Q: The target is a UBP-type domain-containing protein, and the site mixes aromatic side chains on strands with polar and charged loops. How does a minibinder cover the rings while satisfying the polar groups beside them?

The target sequence is: MAFKVKECEHLNNVTEVGVIEKAECSDCVEMGSNWVHLRKCVDCGYIGCCDSSVNKHATKHFQSKGHPVIVSAEEGENWAWCYNDEIFKRL

The starting binder, 63 residues long, is: AQNQRELADQINQELIQEAMAMLREKLAKRGKKTKEEVLEEVYSAFAKKADMRVVERALELLQ

The two are predicted to dock like this:
Amino acid sequence: MAFKVKECEHLNNVTEVGVIEKAECSDCVEMGSNWVHLRKCVDCGYIGCCDSSVNKHATKHFQSKGHPVIVSAEEGENWAWCYNDEIFKRL
Amino acid sequence: AQNQRELADQINQELIQEAMAMLREKLAKRGKKTKEEVLEEVYSAFAKKADMRVVERALELLQ
């Protein structure tokens, strides 16, 4: 554990990824589309696809709801990232 | 039912190549930055579009 995260008040309370019960982008499933990687909104639990995915639902969620922090929803990936400050935090 | 894993693997290979290029450039020009500080910059640059394992794989391939 060698990294020290720069100060970001949005990340201060994020200490773990938590439980991912269903690892899918529901908006992609509804429209019959695919994703590459999944992100989970810390504020409300929305799971959406990453920016390498054609639909970029996680970023669209940030843009529409203003919820600044995501965690990875991928197995073995333990980190958070803030859209506002563009800083990641290893968890 | 589409094979999400096969699609993700193809995109991840492309992302690995992109991360290798960024790591090569940043490591070559790092000056007084540690390797760890360079890695943190690359992780942040890729956080919206890739897993950290993509960056870790890219570093492994450069060694």
């Amino acid at each position: 554990m060698a990294f020290k995260v720069k100060e970001c008040e949005h990340l201060n309370n994020v200490t773990e990824v938590g439980v991912i019960e269903k690892a899918e982008c529901s908006d992609c499933v509804e429209m019959g589309s695919n994703w590459v990687h999944l992100r989970k909104c810390v504020d409300c639990g929305y799971i959406g696809c990453c920016d390498s995915s054609v639909n970029k639902h996680a970023t669209k969620h940030f843009q529409s709801k203003g919820h600044p922090v995501i965690v990875s929803a991928e197995e073995g990936e333990n980190w958070a990232w803030c859209y506002n400050d563009e800083i990641f935090k290893r968890l | 039912a589409q094979n999400q894993r096969e699609l993700a693997d193809q995109i991840n290979q492309e992302l690995i190549q992109e991360a290798m290029a960024m790591l090569r450039e940043k490591l070559a020009k790092r000056g007084k930055k540690t390797k760890e500080e360079v890695l943190e910059e690359v992780y942040s640059a890729f956080a919206k579009k890739a897993d950290m394992r993509v960056v870790e794989r890219a570093l492994e391939l450069l060694q």

A: Comparing each mutant with the best design so far offers clues. All structures and outcomes here are computed, not measured. Residues belong to the binder unless marked as the target's.

Q: What happens with N12G and E40F?

A: The mutant is about as good a predicted binder as the start, which stays in place. Glycine in helix 1 gives up the hydrogen bond from N12 to target H37. In helix 2, E40 only grazes target F88, whereas phenylalanine rests against target I87 and F88. The added packing may offset the lost bond.

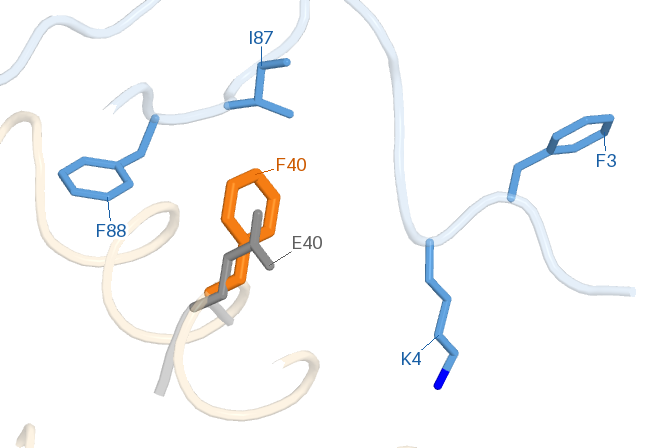
E40F near target I87 and F88, with the old side chain gray, the new one orange and target residues blue. These views use one predicted model apiece and draw its polar contacts as dashes; the text counts only contacts that most of the models share.

Q: And E36T with K49Y?

A: That gives a far poorer predicted binder, with no reliable bound arrangement. E36 in helix 2 has no lasting contact to lose, but loop residue K49 lies against target D51 and S52, its backbone bonding to target H37 and S52. A bulky ring may fit badly there.

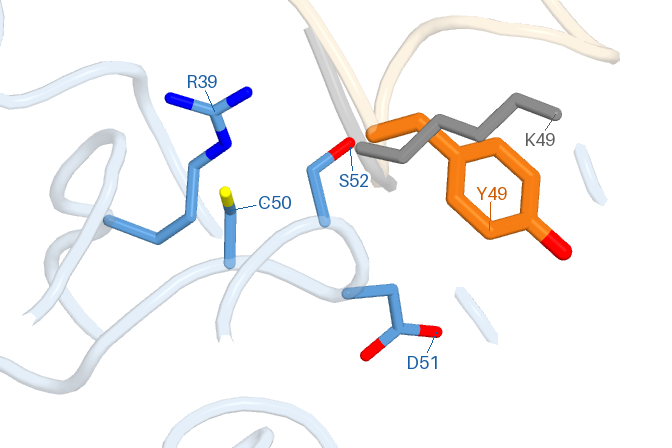
K49Y beside target R39, C50, D51 and S52.

Q: What about Q2S and I11V?

A: This is a better predicted binder, and both substitutions carry forward. Position 2 makes no steady contact either way. The smaller valine keeps isoleucine's packing against target V36, which L7 now reaches too, so helix 1 may settle more snugly.

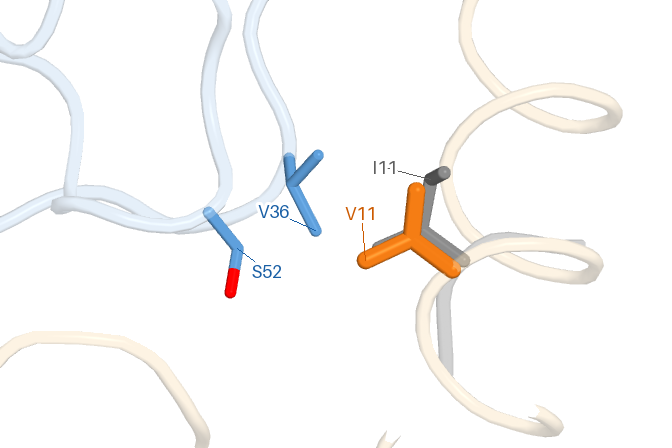
I11V with target V36 and S52.

Q: How do Y43L and D51P fare?

A: They make a better predicted binder, and both are kept. Leucine in helix 2 covers target F88 as tyrosine does. In the binder's loop, D51 forms a salt bridge with target R39 but sits near the acidic target E74 and E77. Proline gives up the bridge while still touching target H37 and E77. Less repulsion and a stiffer loop are plausible benefits, though neither substitution is tested alone.

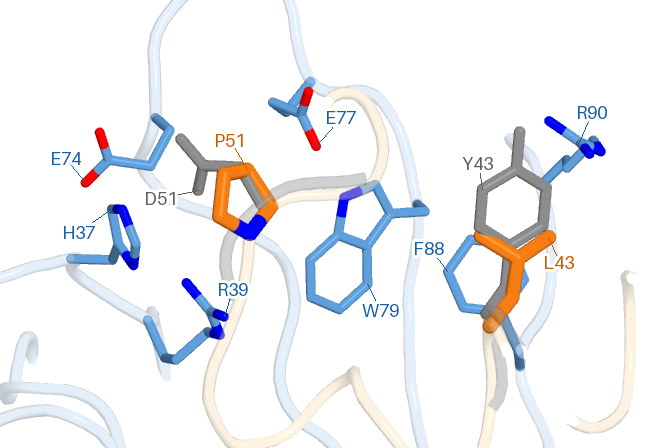
D51P and Y43L among target H37, R39, E74, E77 and F88.

Q: What do M52L and R53M do?

A: The result is a far poorer predicted binder. Both helix 3 positions keep their backbone bonds to target E77. However, methionine at 52 spans target W79 and F88, while the shorter, branched leucine reaches only the tryptophan. Replacing R53 also removes its salt bridge to target E77, and S44 loses its bonds to target W81 and E86.

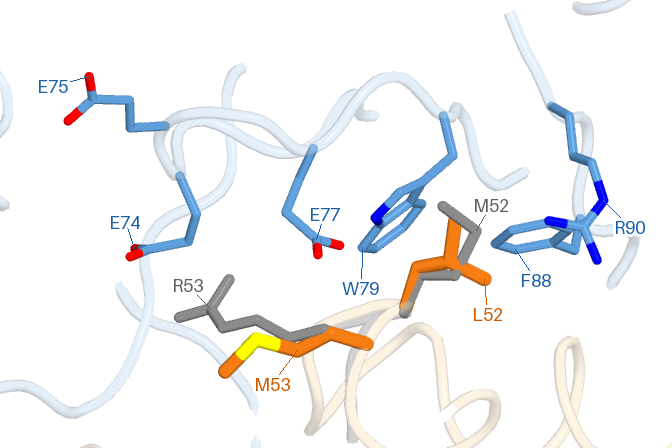
M52L and R53M near target E77, W79 and F88.

Q: Suppose the substitutions are A47Y and A50Y?

A: This mutant is a far poorer predicted binder and cannot be placed with confidence. A47, ending helix 2, nestles against target W79 and W81, and the backbones of both alanines hydrogen-bond to target R39. Such a close approach probably leaves little room for tyrosines.

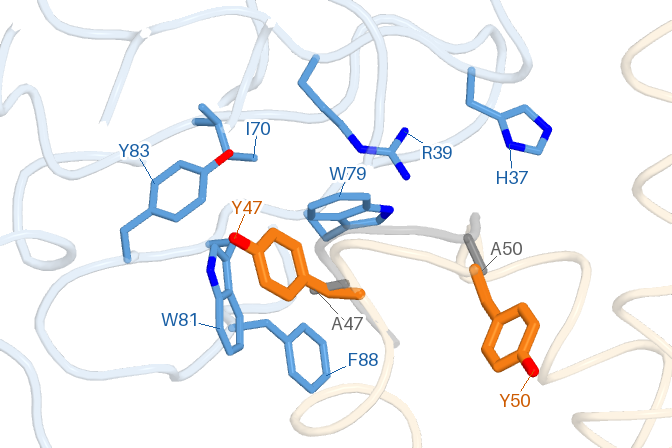
A47Y and A50Y with target H37, R39, W79 and W81.

Q: And L43Y with M52N?

A: A far poorer predicted binder results, with no dependable pose. Tyrosine at 43 sits against target F88 in the starting design, so suspicion falls mainly on asparagine. It is short and polar, an unlikely substitute for methionine across target W79 and F88.

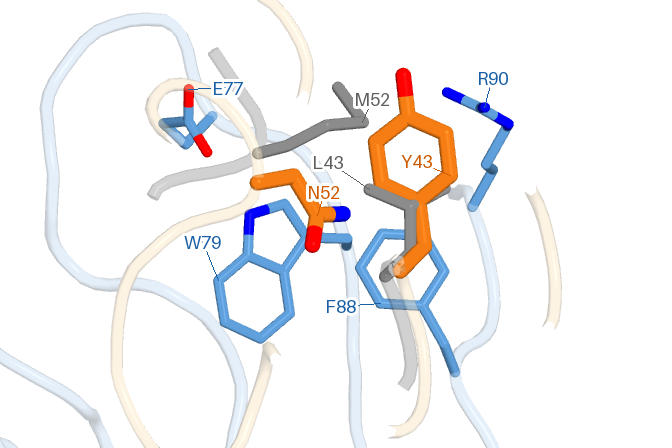
M52N and L43Y, laid onto the earlier design's pose, near target W79 and F88.

Q: What if L43Y comes with A47V?

A: That is also a far poorer predicted binder, its placement uncertain. Valine adds branching where alanine meets target W79 and W81, and tyrosine adds bulk a turn away, over target F88. Together they may crowd this face of helix 2.

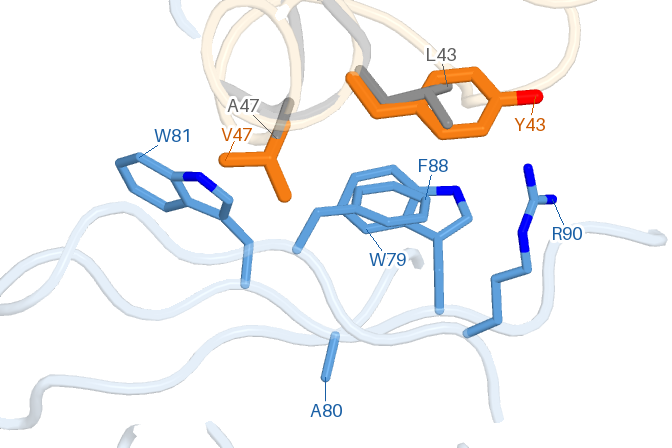
A47V and L43Y, overlaid on the earlier design's pose, beside target W79, W81 and F88.

Q: How about L7Q and M52R?

A: They yield a far poorer predicted binder without a trustworthy pose. L7 ordinarily touches target V36, and M52 target W79 and F88. Both nonpolar side chains become polar, and arginine's charge would probably be costly to bury.

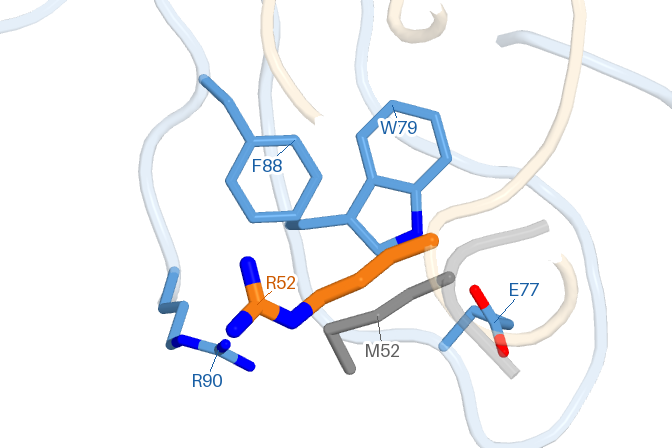
M52R, laid onto the earlier design's pose, with target E77, W79, F88 and R90.

Q: What comes of E14Q and S44A?

A: The mutant is a better predicted binder and becomes the best design so far. Position 14 in helix 1 has no steady contact before or after. In helix 2, alanine keeps the backbone bond to target W81 but drops serine's side-chain bonds to target W81 and E86. The contacts do not explain the gain, though alanine's preference for helices may contribute.

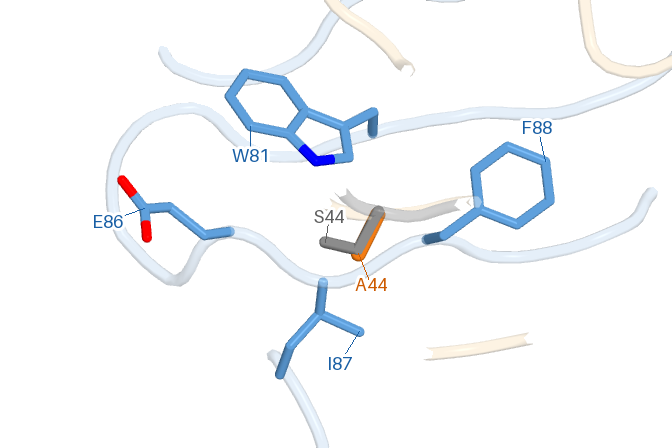
S44A near target W81, E86, I87 and F88.

Q: And K49Q with R53P?

A: This pair makes a far poorer predicted binder. Glutamine retains the backbone bond to target S52 but no longer packs against it. Proline, lacking both a charge and an amide hydrogen, loses arginine's salt bridge and backbone bond to target E77. A44 and A47 lose backbone bonds too, suggesting that the disturbance spreads to helix 2.

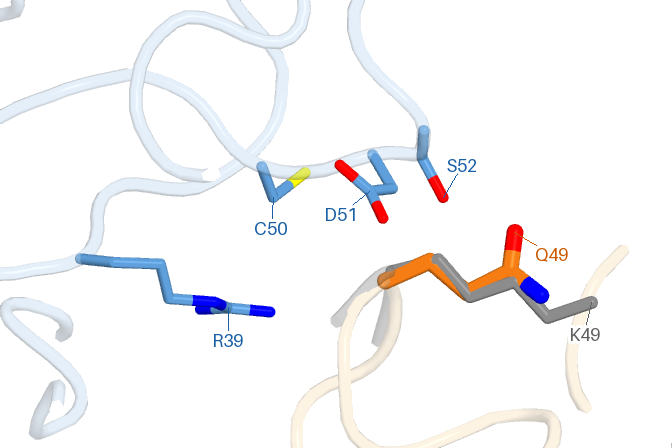
K49Q beside target R39, C50, D51 and S52.

Q: What is the effect of L7Y and N12E?

A: It is a far poorer predicted binder. Tyrosine extends leucine's contact with target V36 to target N34 and W35, while glutamate only brushes target H37, losing asparagine's hydrogen bond. Elsewhere, A47 leaves target W79 and K48 loses its salt bridge to target D51. Extra contact along helix 1 may come at the cost of shifting the rest.

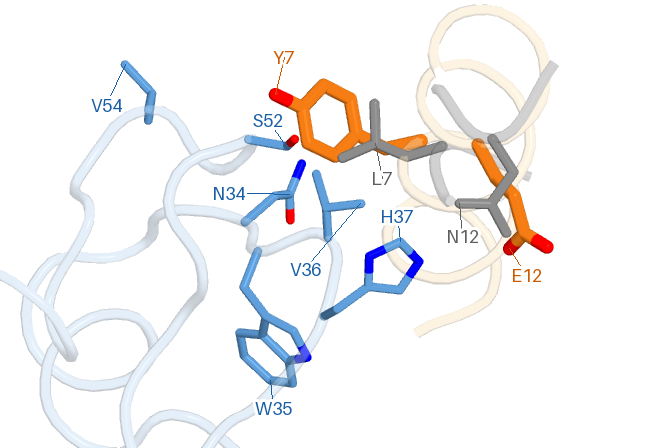
L7Y and N12E with target N34, W35, V36 and H37.

Q: Where do L39D and R53K lead?

A: To a far poorer predicted binder, with no convincing bound model. L39 in helix 2 scarcely meets target R90, and aspartate there could destabilize the helix. Lysine keeps the charge of R53 but may not reproduce arginine's reach and geometry at target E77. Either could be responsible.

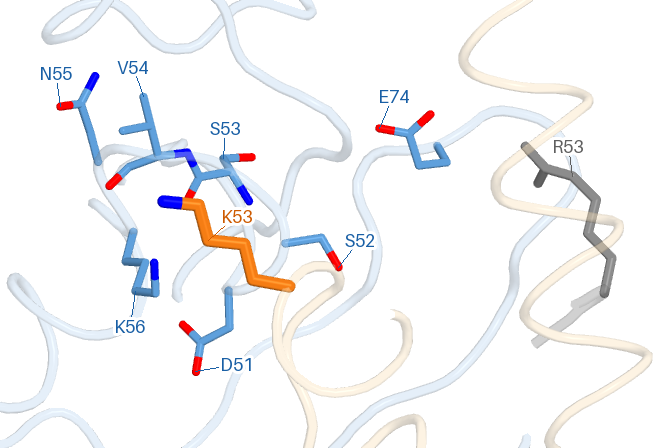
R53K, overlaid on the earlier design's pose, with target D51, S52, K56 and E74.

Q: What about A1S and L59F?

A: Together they give a better predicted binder, and both carry forward. Neither the N-terminal residue nor position 59 in helix 3 holds a steady target contact, before or after. M52 gains packing against target R90, so the effect may be indirect, but its cause is unclear.

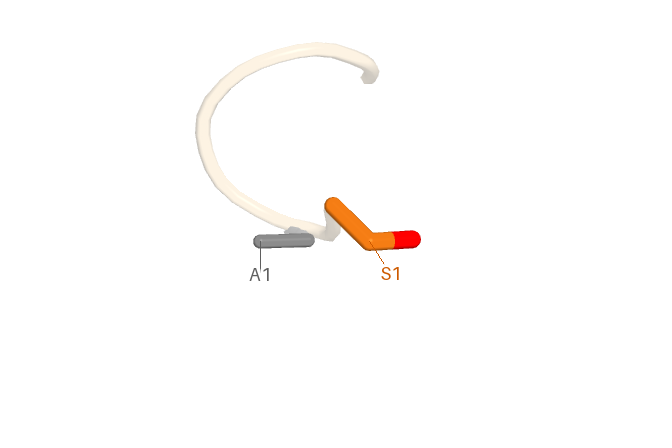
A1S, with no target residue close enough to be drawn.

Q: How do A47V and K49E compare?

A: The mutant is a far poorer predicted binder. Valine preserves alanine's contacts with target R39, W79, W81 and F88, although A44 loses its backbone bond to target W81. Glutamate gives up lysine's packing against target S52 and puts a negative charge beside target D51, where repulsion is likely.

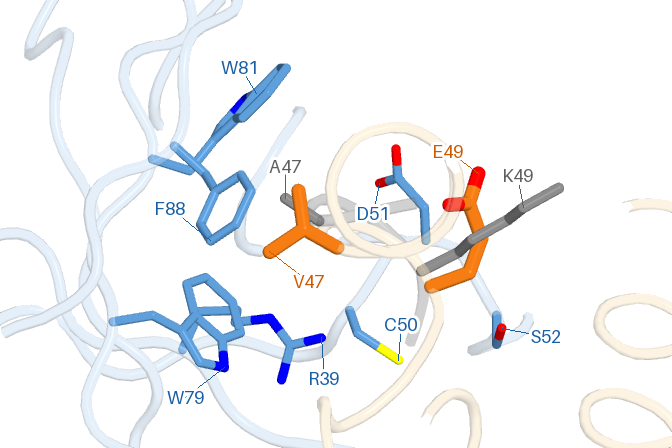
K49E and A47V among target D51, S52, W79, W81 and F88.

Q: And A47V paired with R53E?

A: That one is a poorer predicted binder. Valine stays against target W79 and W81 but loses target F88. Glutamate keeps the backbone bond to target E77, yet replaces a salt bridge with neighboring like charges. A44 again loses its bond to target W81, hinting that valine nudges helix 2.

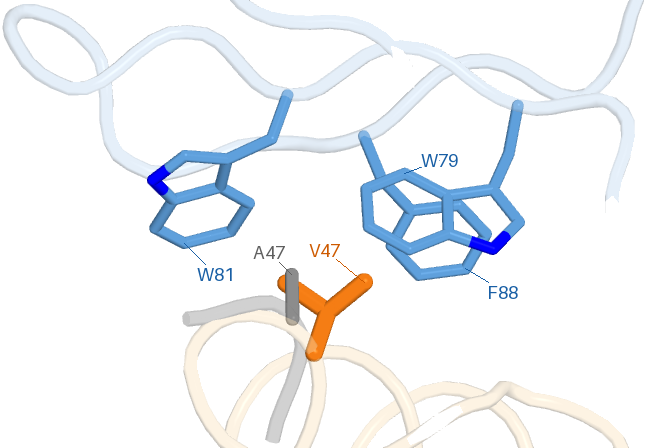
A47V with target W79, W81 and F88.

Q: What happens with K49R and M52K?

A: They produce a far poorer predicted binder whose position is unresolved. Arginine preserves the positive charge near target D51, albeit with more bulk. Lysine at 52 seems the harsher change, bringing a charge to where methionine lies against target W79, F88 and the positive R90.

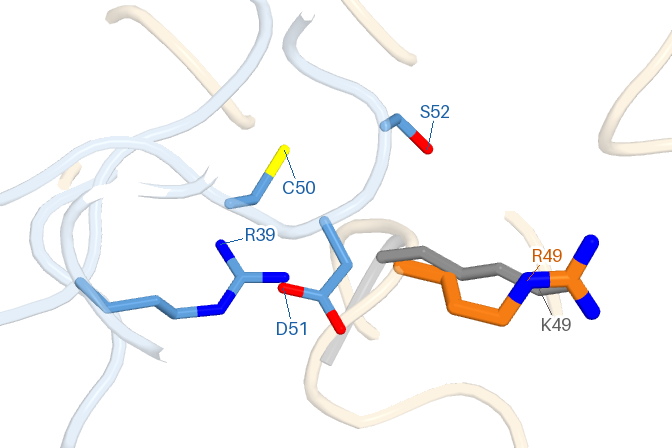
K49R, laid onto the earlier design's pose, near target R39, D51 and S52.

Q: What of Q4F with R53K?

A: This is a far poorer predicted binder, lacking a credible pose. Q4 in helix 1 hydrogen-bonds to target N34 and the backbone of target W35, which a phenylalanine side chain cannot do. Lysine may also weaken the pairing with target E77, so the blame cannot be assigned.

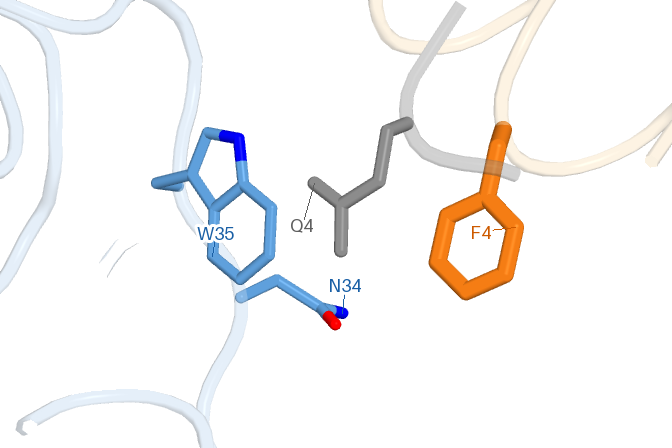
Q4F, overlaid on the earlier design's pose, beside target N34 and W35.

Q: And Q4W with N12S?

A: The outcome is a far poorer predicted binder. Tryptophan finds no stable contact in place of glutamine's bonds to target N34 and W35, and serine only skims target H37. Since an earlier mutant loses the N12 bond with little net change, position 4 is the likelier cause.

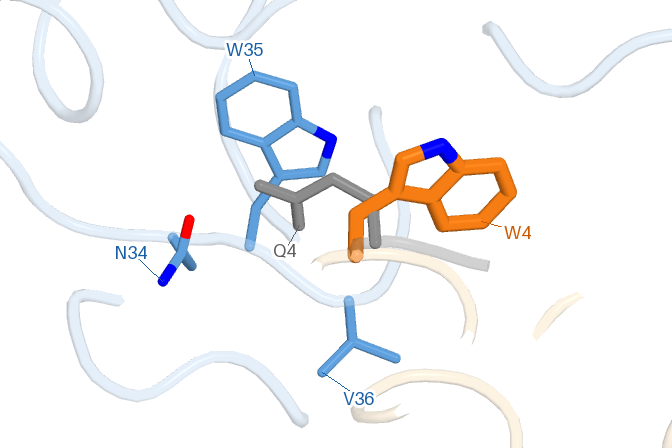
Q4W near target N34, W35 and V36.

Q: Which design is best overall?

A: The one combining A1S, Q2S, I11V, E14Q, Y43L, S44A, D51P and L59F. It is a far better predicted binder than the start, with a confidently modelled interface.

Its sequence is: SSNQRELADQVNQQLIQEAMAMLREKLAKRGKKTKEEVLEEVLAAFAKKAPMRVVERAFELLQ

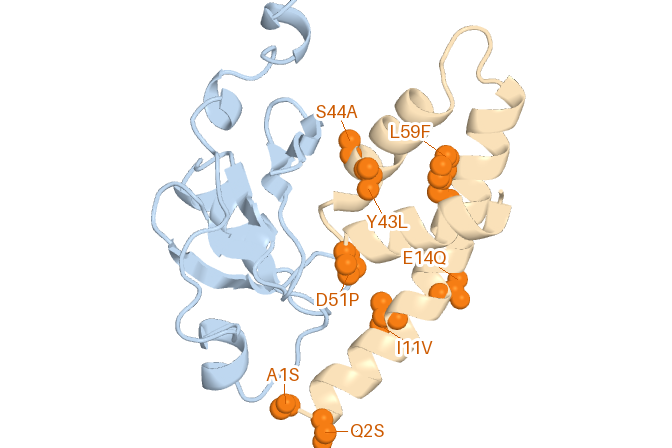
The final complex, with the target pale blue, the binder pale orange and side chains that differ from the start as orange spheres.

Q: So what does this target want from a binder?

A: The predictions favor modestly sized nonpolar side chains over target W79, W81 and F88: leucine at 43, alanine at 44 and 47, and flexible methionine at 52. The stretch from 47 to 53 lies close enough for its backbone to bond with target R39, D51, S52 and E77.

Around that center, they favor complementary charges: K48 and K49 by target D51, R53 by target E77, and E40 and E56 by target R90, with neutral proline at binder position 51. Helix 1 supplies Q4 for hydrogen bonds to target N34 and W35, L7 and V11 to cover target V36, and a seemingly less critical N12 at target H37.

Because the substitutions come in pairs, each single-position lesson is an inference. Still, the predictions argue against aromatic rings at 4, added bulk at 47 and 50, branched or polar replacements for M52, exchanging K49 or R53, and acidic side chains beside the target's acidic loops.